The target is a DUF1817 domain-containing protein from Cyanobacteriota, and the sequence given here may be just one domain of it. The site lies on helices near the start of the chain and on neighboring loops, where leucines, prolines and tryptophan mix with charged side chains. The binder is a 70-residue minibinder that meets this site mainly through its first two helices.

Target sequence: MTRDAFLAWCHPDLLEERLLHASALWQVRAALAASAADVPPPSRWPLSAFEWGGCQLAIASARAAEARPASFRLGERSLRAQLFCLLVPGELVSEAEAIDPLDPRQWRFWLVPFHQLHPERQSIGLSALMRAHGAGLIHEDLAAALHALVP

Starting binder: GLTEEQIEFSLAMYYKFAETFFESGDYDFAGLVLEFLEEFLAENAESPAAREMAERVREFRERYEAEVNQ

Every structure and outcome here comes from computation, not from laboratory measurement. Each round makes one or two replacements in the parent, the best design so far, and compares the variant with it.

## Round 1

Would tyrosine in place of Phe21, with glutamine in place of Glu39, make the binder better?

Result: Probably not; it is predicted to be worse. In the parent, Phe21 rests against target Trp26 and Leu102, and Glu39 forms a salt bridge with target Arg18. The variant cannot be placed reliably. Either the added hydroxyl or the lost charge could be responsible, and neither replacement is kept.

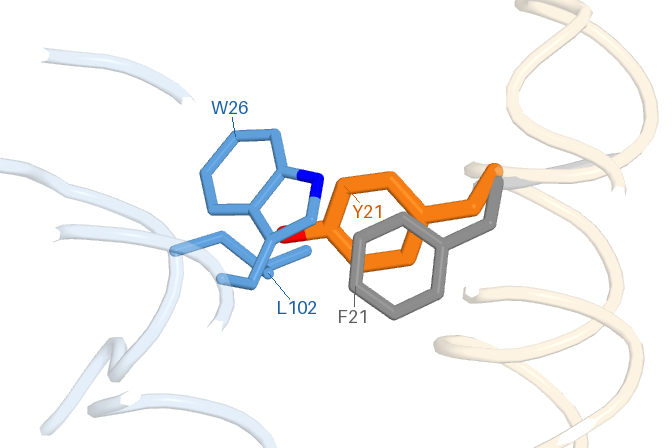
Tyrosine in place of Phe21 near target Trp26 and Leu102, overlaid on the parent's pose, with the old side chain gray, the new one orange and target residues blue. Only one of the repeated predictions is pictured each time, with dashes for its possible hydrogen bonds; some don't hold up in repeat predictions, and the text doesn't count them.

## Round 2

Would a variant with tyrosine in place of Phe29 bind more weakly than the parent, or more strongly?

Result: Probably neither; the two are predicted to be roughly equal. Both rings lie against target Leu25, Trp26, Arg29 and Pro42, although binder Asp28 and Phe36 lose contact with target Pro42 and Leu47, respectively. The hydroxyl seems tolerated but finds no new partner, and the parent stays.

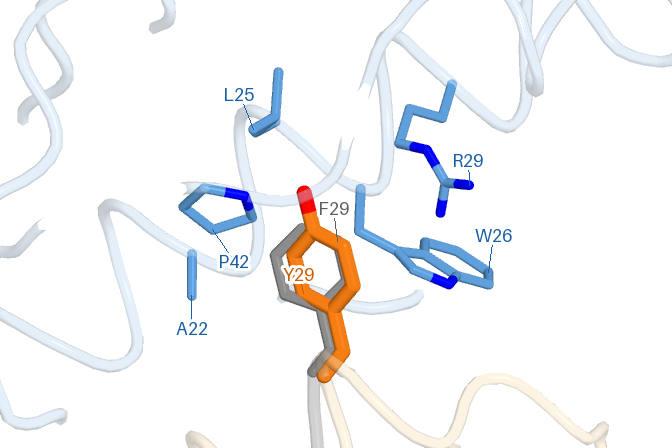
Tyrosine in place of Phe29, with target Leu25, Trp26, Arg29 and Pro42.

## Round 3

Does phenylalanine in place of Met13, with arginine in place of Lys16, leave binding intact?

Result: Yes, and predicted binding improves. On the first helix, Met13 only grazes target Leu19 and Pro101, whereas Phe13 settles against target Leu14 and Pro101. Lys16 has no lasting partner, whereas Arg16 forms a salt bridge with target Asp100 and lies along target Leu102.

The binder also shifts, bringing its Thr20 against target Trp26 and its Phe21 against target Ala22, while some other contacts lapse. A broad ring suits a nonpolar patch and arginine suits a carboxylate, so either replacement may help. Both enter the new parent.

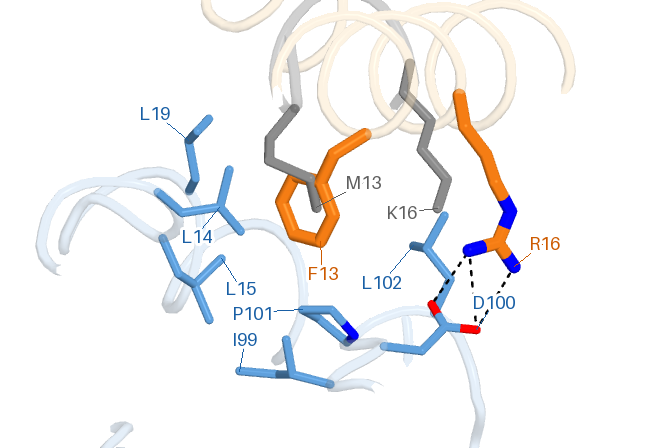
Phenylalanine in place of Met13 and arginine in place of Lys16, with target Leu14, Asp100, Pro101 and Leu102.

## Round 4

With leucine in place of Arg16 and glutamine in place of Phe29, does the binder hold the target more tightly or more loosely?

Result: Far more loosely, by prediction. No dependable pose emerges. Leucine cannot form the salt bridge to target Asp100, and glutamine puts a polar amide where Phe29 now meets target Ala22, Leu25, Ser43, Trp45 and Leu47. Either could be costly, and the parent stands.

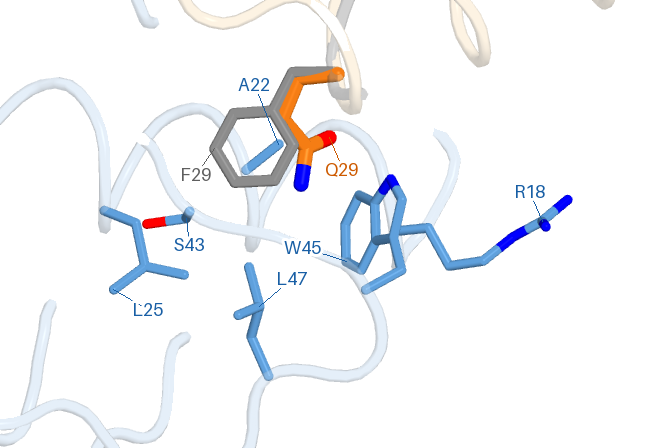
Glutamine in place of Phe29, overlaid on the parent's pose near target Ala22, Leu25, Trp45 and Leu47.

## Round 5

Hypothetically, would methionine in place of Phe17 make the binder worse or better?

Result: Much better, according to the prediction. Phe17, on the first helix, presses against target Pro101 and Leu102. Met17 only brushes those two, along with target Leu15, Leu19 and Ser23. Such light contacts do not explain so large a gain, though a slim, flexible chain may let the surrounding surfaces fit more easily. This variant becomes the parent.

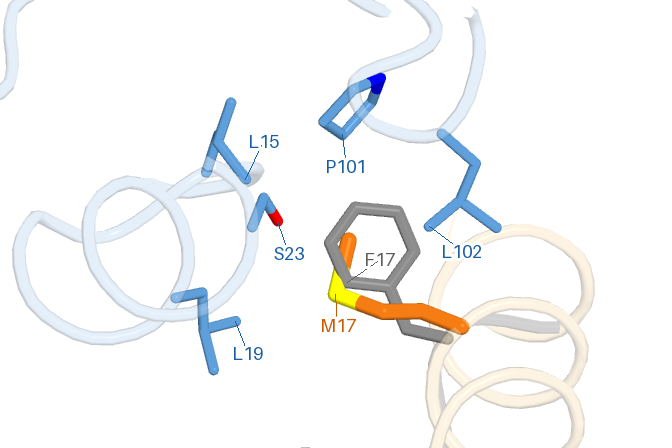
Methionine in place of Phe17, among target Leu15, Leu19, Ser23, Pro101 and Leu102.

## Round 6

Imagine leucine in place of Phe9 and glutamine in place of Phe13. How would affinity compare with the parent's?

Result: Predicted affinity is much lower. Phe9 covers target Asp4, Leu7, Ala8 and Leu14, but the smaller leucine only skims target Leu7. Gln13 trades the ring's contacts with target Leu14, Leu15 and Pro101 for a hydrogen bond to the backbone of target Ile99. That bond apparently cannot repay the nonpolar contact lost at the two positions, and both replacements are dropped.

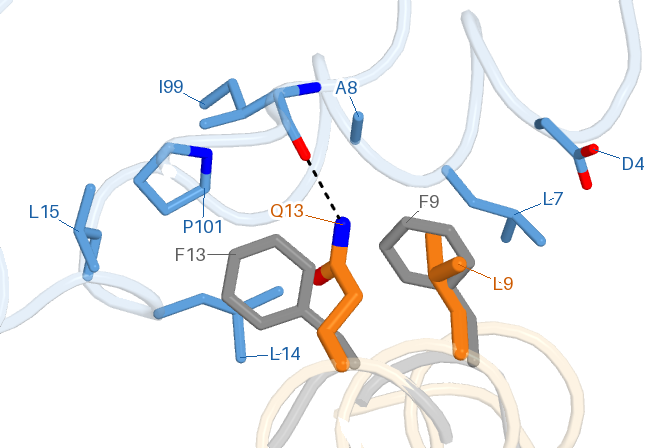
Leucine in place of Phe9 and glutamine in place of Phe13, with target Leu7, Leu14, Ile99 and Pro101.

## Round 7

Would phenylalanine in place of Leu32, with methionine in place of Phe36, improve the binder?

Result: Probably not; the prediction is far worse. On the second helix, Leu32 sits against target Arg18, Leu19 and Trp45, and Phe36 against target Glu16, Arg18 and Leu19. In the variant the binder shifts: Phe32 meets target Pro42, and Met36 meets target Arg18, Ala22 and Trp45.

The first helix gains some contacts but loses those that Phe13, Thr20 and Phe21 make with target Leu14, Trp26 and Ala22, respectively. Moving the bulk along the helix may upset the whole fit, and the parent is retained.

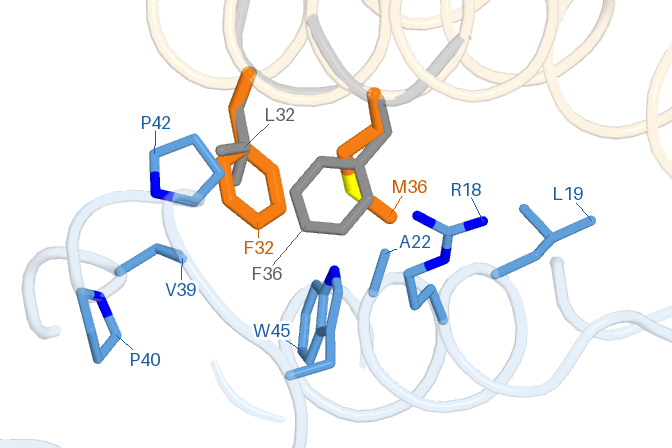
Phenylalanine in place of Leu32 and methionine in place of Phe36 near target Arg18, Ala22, Pro42 and Trp45, with the parent overlaid on the variant's pose.

## Round 8

Would methionine in place of Leu32 weaken binding or strengthen it?

Result: Weaken it, the prediction suggests. Methionine reaches the same target residues as leucine, Arg18, Leu19 and Trp45, while binder Phe29 loses touch with target Trp45. The contacts say little about why, but leucine's compact shape may fit this spot better. Leu32 stays.

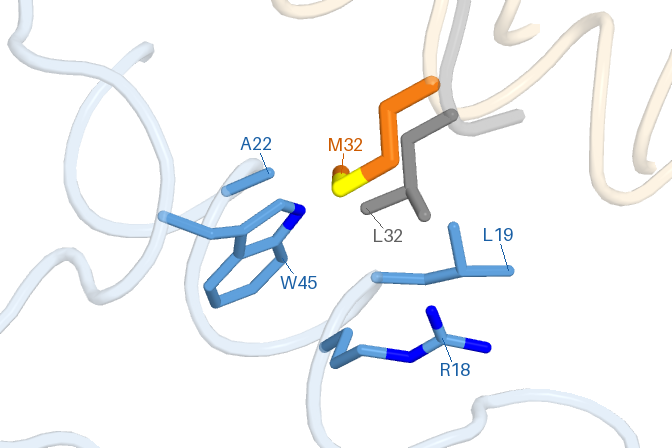
Methionine in place of Leu32, with target Arg18, Leu19 and Trp45.

## Round 9

Does binding survive aspartate in place of Glu5 and methionine in place of Phe40?

Result: It is predicted to suffer badly. Glu5 only grazes target Arg3 and Leu7, while Asp5 forms a salt bridge with the first and rests on the second. Phe40 lightly touches target His11, and Met40 has no steady partner. Elsewhere, binder Gln6 gains contact with target His11 and binder Phe29 loses target Trp45. These changes do not account for so large a drop, and the pair is discarded despite the new salt bridge.

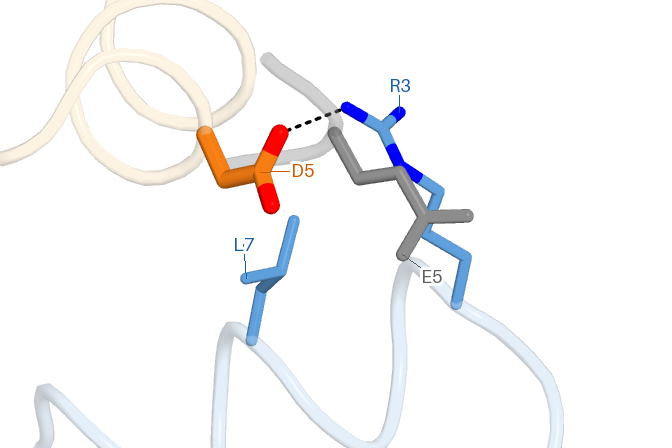
Aspartate in place of Glu5, with target Arg3 and Leu7.

## Round 10

Does leucine in place of Phe40 give a tighter binder or a looser one?

Result: A much looser one is predicted. Leu40 rests against target Trp9, whereas Phe40 only brushes target His11, so the contacts offer no explanation. The ring may support the binder's own helix packing, which would also fit the result with methionine in round 9. Phe40 remains.

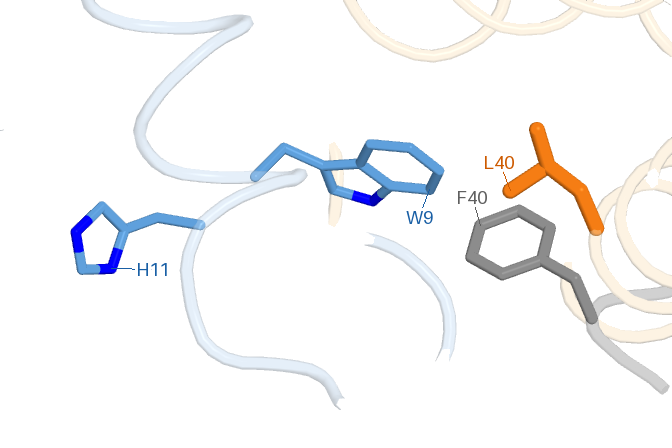
Leucine in place of Phe40, with target Trp9 and His11.

## Round 11

Would isoleucine in place of Met17, with glutamate in place of Phe36, make the binder worse or better?

Result: Far worse, as modelled. The variant has no trustworthy position on the target. Isoleucine is stiffer than methionine and branches close to the backbone, while glutamate brings a negative charge to a spot beside target Glu16 and Leu19. Crowding or repulsion could be at work, and neither replacement goes forward.

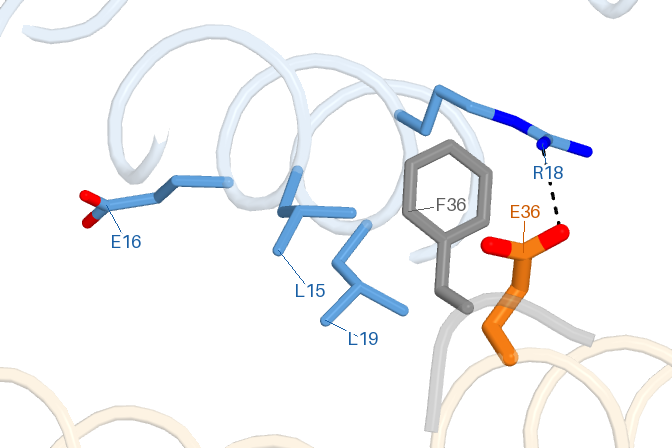
Glutamate in place of Phe36, with target Leu15, Glu16, Arg18 and Leu19.

## Round 12

Suppose the binder has isoleucine in place of Phe9 and tyrosine in place of Phe13. How does its affinity compare?

Result: Computed affinity is far below the parent's. Ile9 keeps none of the ring's steady contacts. Tyr13 hydrogen-bonds to the backbone of target Ile99 instead of lying against target Leu14, Leu15 and Pro101, and binder Phe29 loses target Trp45. As in round 6, a polar bond seems poor compensation for lost packing. The parent is unchanged.

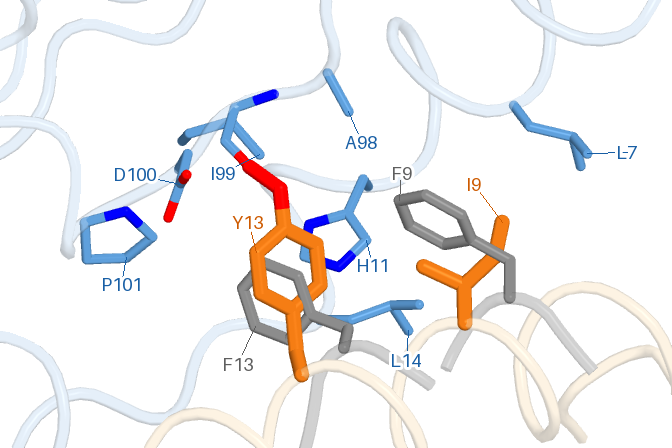
Tyrosine in place of Phe13 and isoleucine in place of Phe9, with target Leu7, Leu14, Ile99 and Pro101.

## Round 13

Would tyrosine in place of Phe13, with asparagine in place of Ser24, make a better binder?

Result: Probably not; it looks far worse in the prediction. Tyr13 again bonds to the backbone of target Ile99, and Asn24 only skims target Trp26, with which Ser24 forms a hydrogen bond. The binder shifts, gaining contacts along its second helix while Arg16, Thr20 and Phe21 each lose one. A polar group at position 13 may draw the binder out of place, though it is never tried alone. Neither replacement is kept.

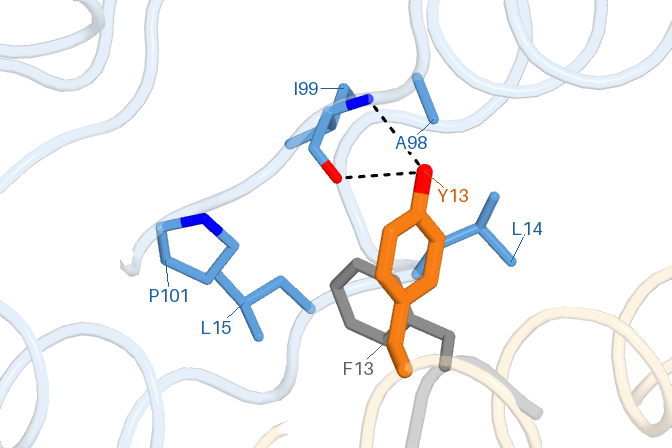
Tyrosine in place of Phe13, with target Leu14, Leu15, Ile99 and Pro101.

## Round 14

Would a variant with glutamate in place of Ser10 and isoleucine in place of Leu32 bind more weakly or more strongly?

Result: Much more weakly, the prediction indicates. Its placement is uncertain. In the parent, the small Ser10 hydrogen-bonds to target His11, where glutamate may be too long. Isoleucine branches earlier than leucine and may sit less well against target Arg18, Leu19 and Trp45. The two effects cannot be separated, and the parent stays.

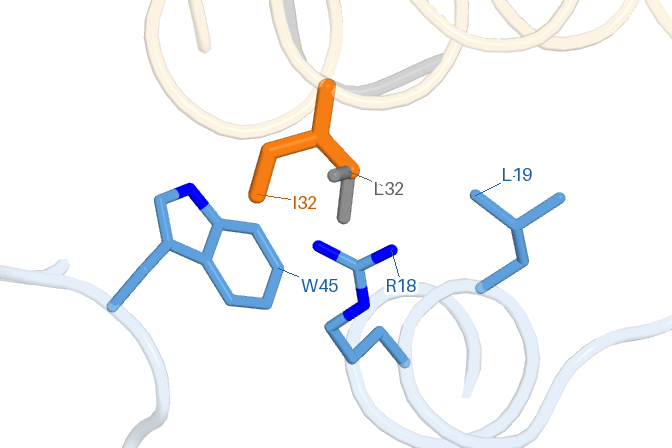
Isoleucine in place of Leu32, overlaid on the parent's pose near target Arg18, Leu19 and Trp45.

## Round 15

Does asparagine in place of Arg16 leave binding intact?

Result: No, predicted binding is severely impaired. This replacement alone leaves the binder without a reliable pose. Asparagine is short and neutral, so it probably supplies neither the salt bridge to target Asp100 nor the contact with target Leu102. Charge alone may not suffice either, since the original lysine finds no steady partner. Arg16 is retained.

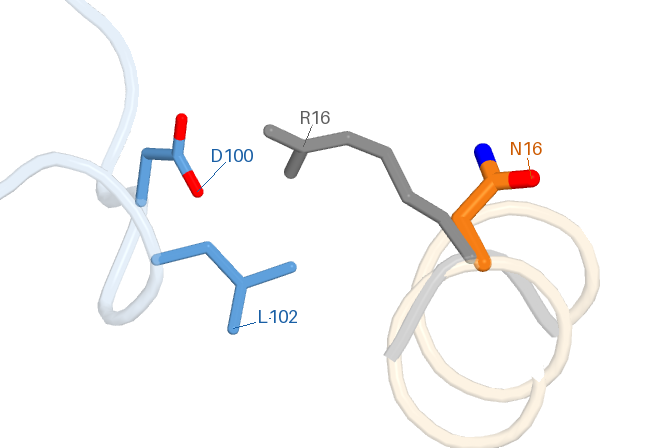
Asparagine in place of Arg16, overlaid on the parent's pose near target Asp100 and Leu102.

## Round 16

With tyrosine in place of Phe9 and leucine in place of Phe29, is the target held more tightly or more loosely?

Result: More tightly, by prediction. Of the four target residues that Phe9 meets, Tyr9 keeps only Leu14. Leu29 retains target Ala22 and Leu25 and exchanges target Trp45 for Trp26 and Arg29. Nearby, binder Asp26 comes against target Trp26 and binder Asp28 forms a salt bridge with target Arg29, while binder Leu32 loses target Leu19.

The smaller side chain at 29 may let the start of the second helix settle closer, but neither replacement is tested alone. Both pass into the new parent.

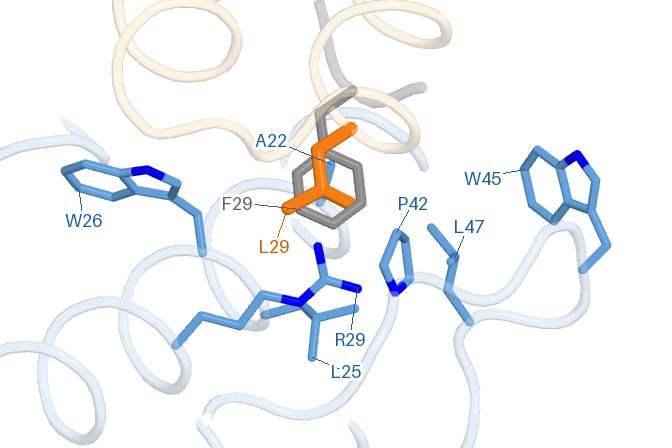
Leucine in place of Phe29, with target Ala22, Leu25, Trp26, Arg29 and Trp45.

## Round 17

Would leucine in place of Phe36 make the binder worse or better?

Result: Worse, according to the prediction. Leucine keeps the contacts with target Glu16 and Leu19 and adds target Arg18. Binder Met17 gains contact with target Leu19 and Leu102, while binder Phe21 loses target Ser23. The contacts do not explain the decline, though a broad ring may fill this space more fully. Phe36 stays.

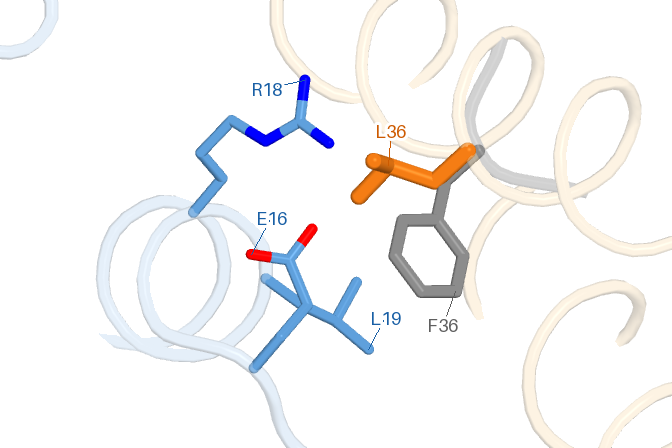
Leucine in place of Phe36, with target Glu16, Arg18 and Leu19.

## Round 18

Imagine arginine in place of Asp28 and methionine in place of Leu29. How would affinity compare with the parent's?

Result: Predicted affinity is much lower. No credible pose is found. Arginine turns the salt-bridge partner of target Arg29 into a like charge, and methionine alters the shape presented to target Ala22, Leu25 and Trp26. Repulsion is a plausible cause, but it is not isolated. Both replacements are set aside.

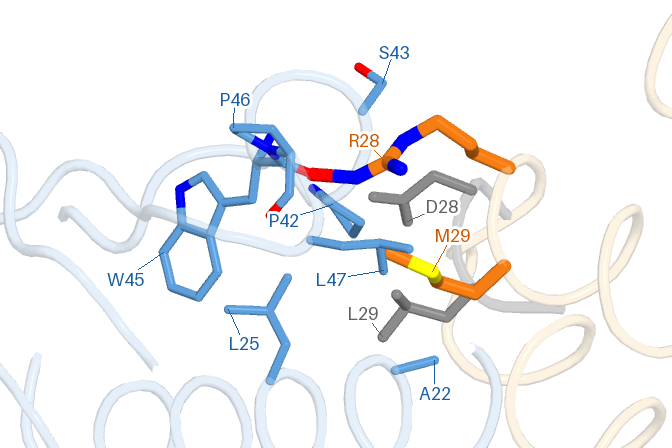
Methionine in place of Leu29 and arginine in place of Asp28, with target Ala22, Leu25, Pro42 and Trp45.

## The final design

The best design comes from round 16 and carries Tyr9, Phe13, Arg16, Met17 and Leu29. It is predicted to bind far better than the starting binder, with a confidently modelled interface.

Final binder: GLTEEQIEYSLAFYYRMAETFFESGDYDLAGLVLEFLEEFLAENAESPAAREMAERVREFRERYEAEVNQ

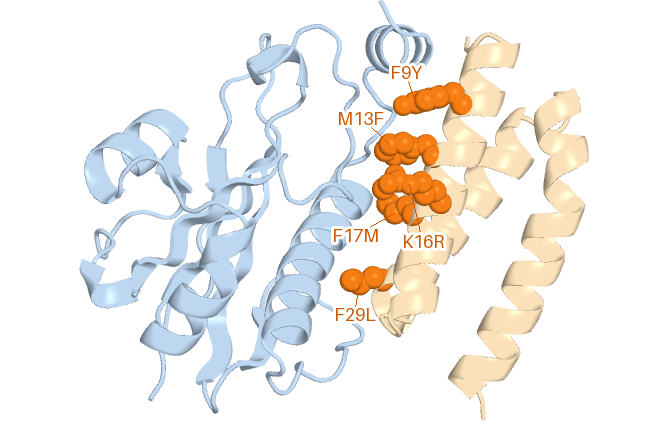
The whole final complex, with the target pale blue, the binder pale orange and the side chains that differ from the start as orange spheres.

## What this target wants

On the binder's first helix, the predictions favor phenylalanine at 13 against target Leu14, Leu15 and Pro101, and arginine at 16 reaching target Asp100 and Leu102. They prefer flexible methionine to phenylalanine at 17, and an aromatic ring at 9 beside target Leu14. The best design also keeps Phe21 against target Trp26 and Leu102, with serines at 10 and 24 bonding to target His11 and Trp26.

On the second helix, they favor leucine at 29 against target Ala22, Leu25 and Trp26, with aspartate at 28 facing target Arg29, although the evidence for both comes from paired replacements. Single replacements support leucine at 32 by target Arg18, phenylalanine at 36 by target Glu16 and Leu19, and phenylalanine at 40, even though it makes little target contact.

The predictions argue against short or neutral side chains at 16 and against giving up the rings at 36 and 40. With less certainty, they also disfavor polar groups at 13, aliphatic side chains at 9 and a positive charge at 28. An extra hydrogen bond or salt bridge does not by itself promise better predicted binding, particularly when it comes at the cost of nonpolar packing.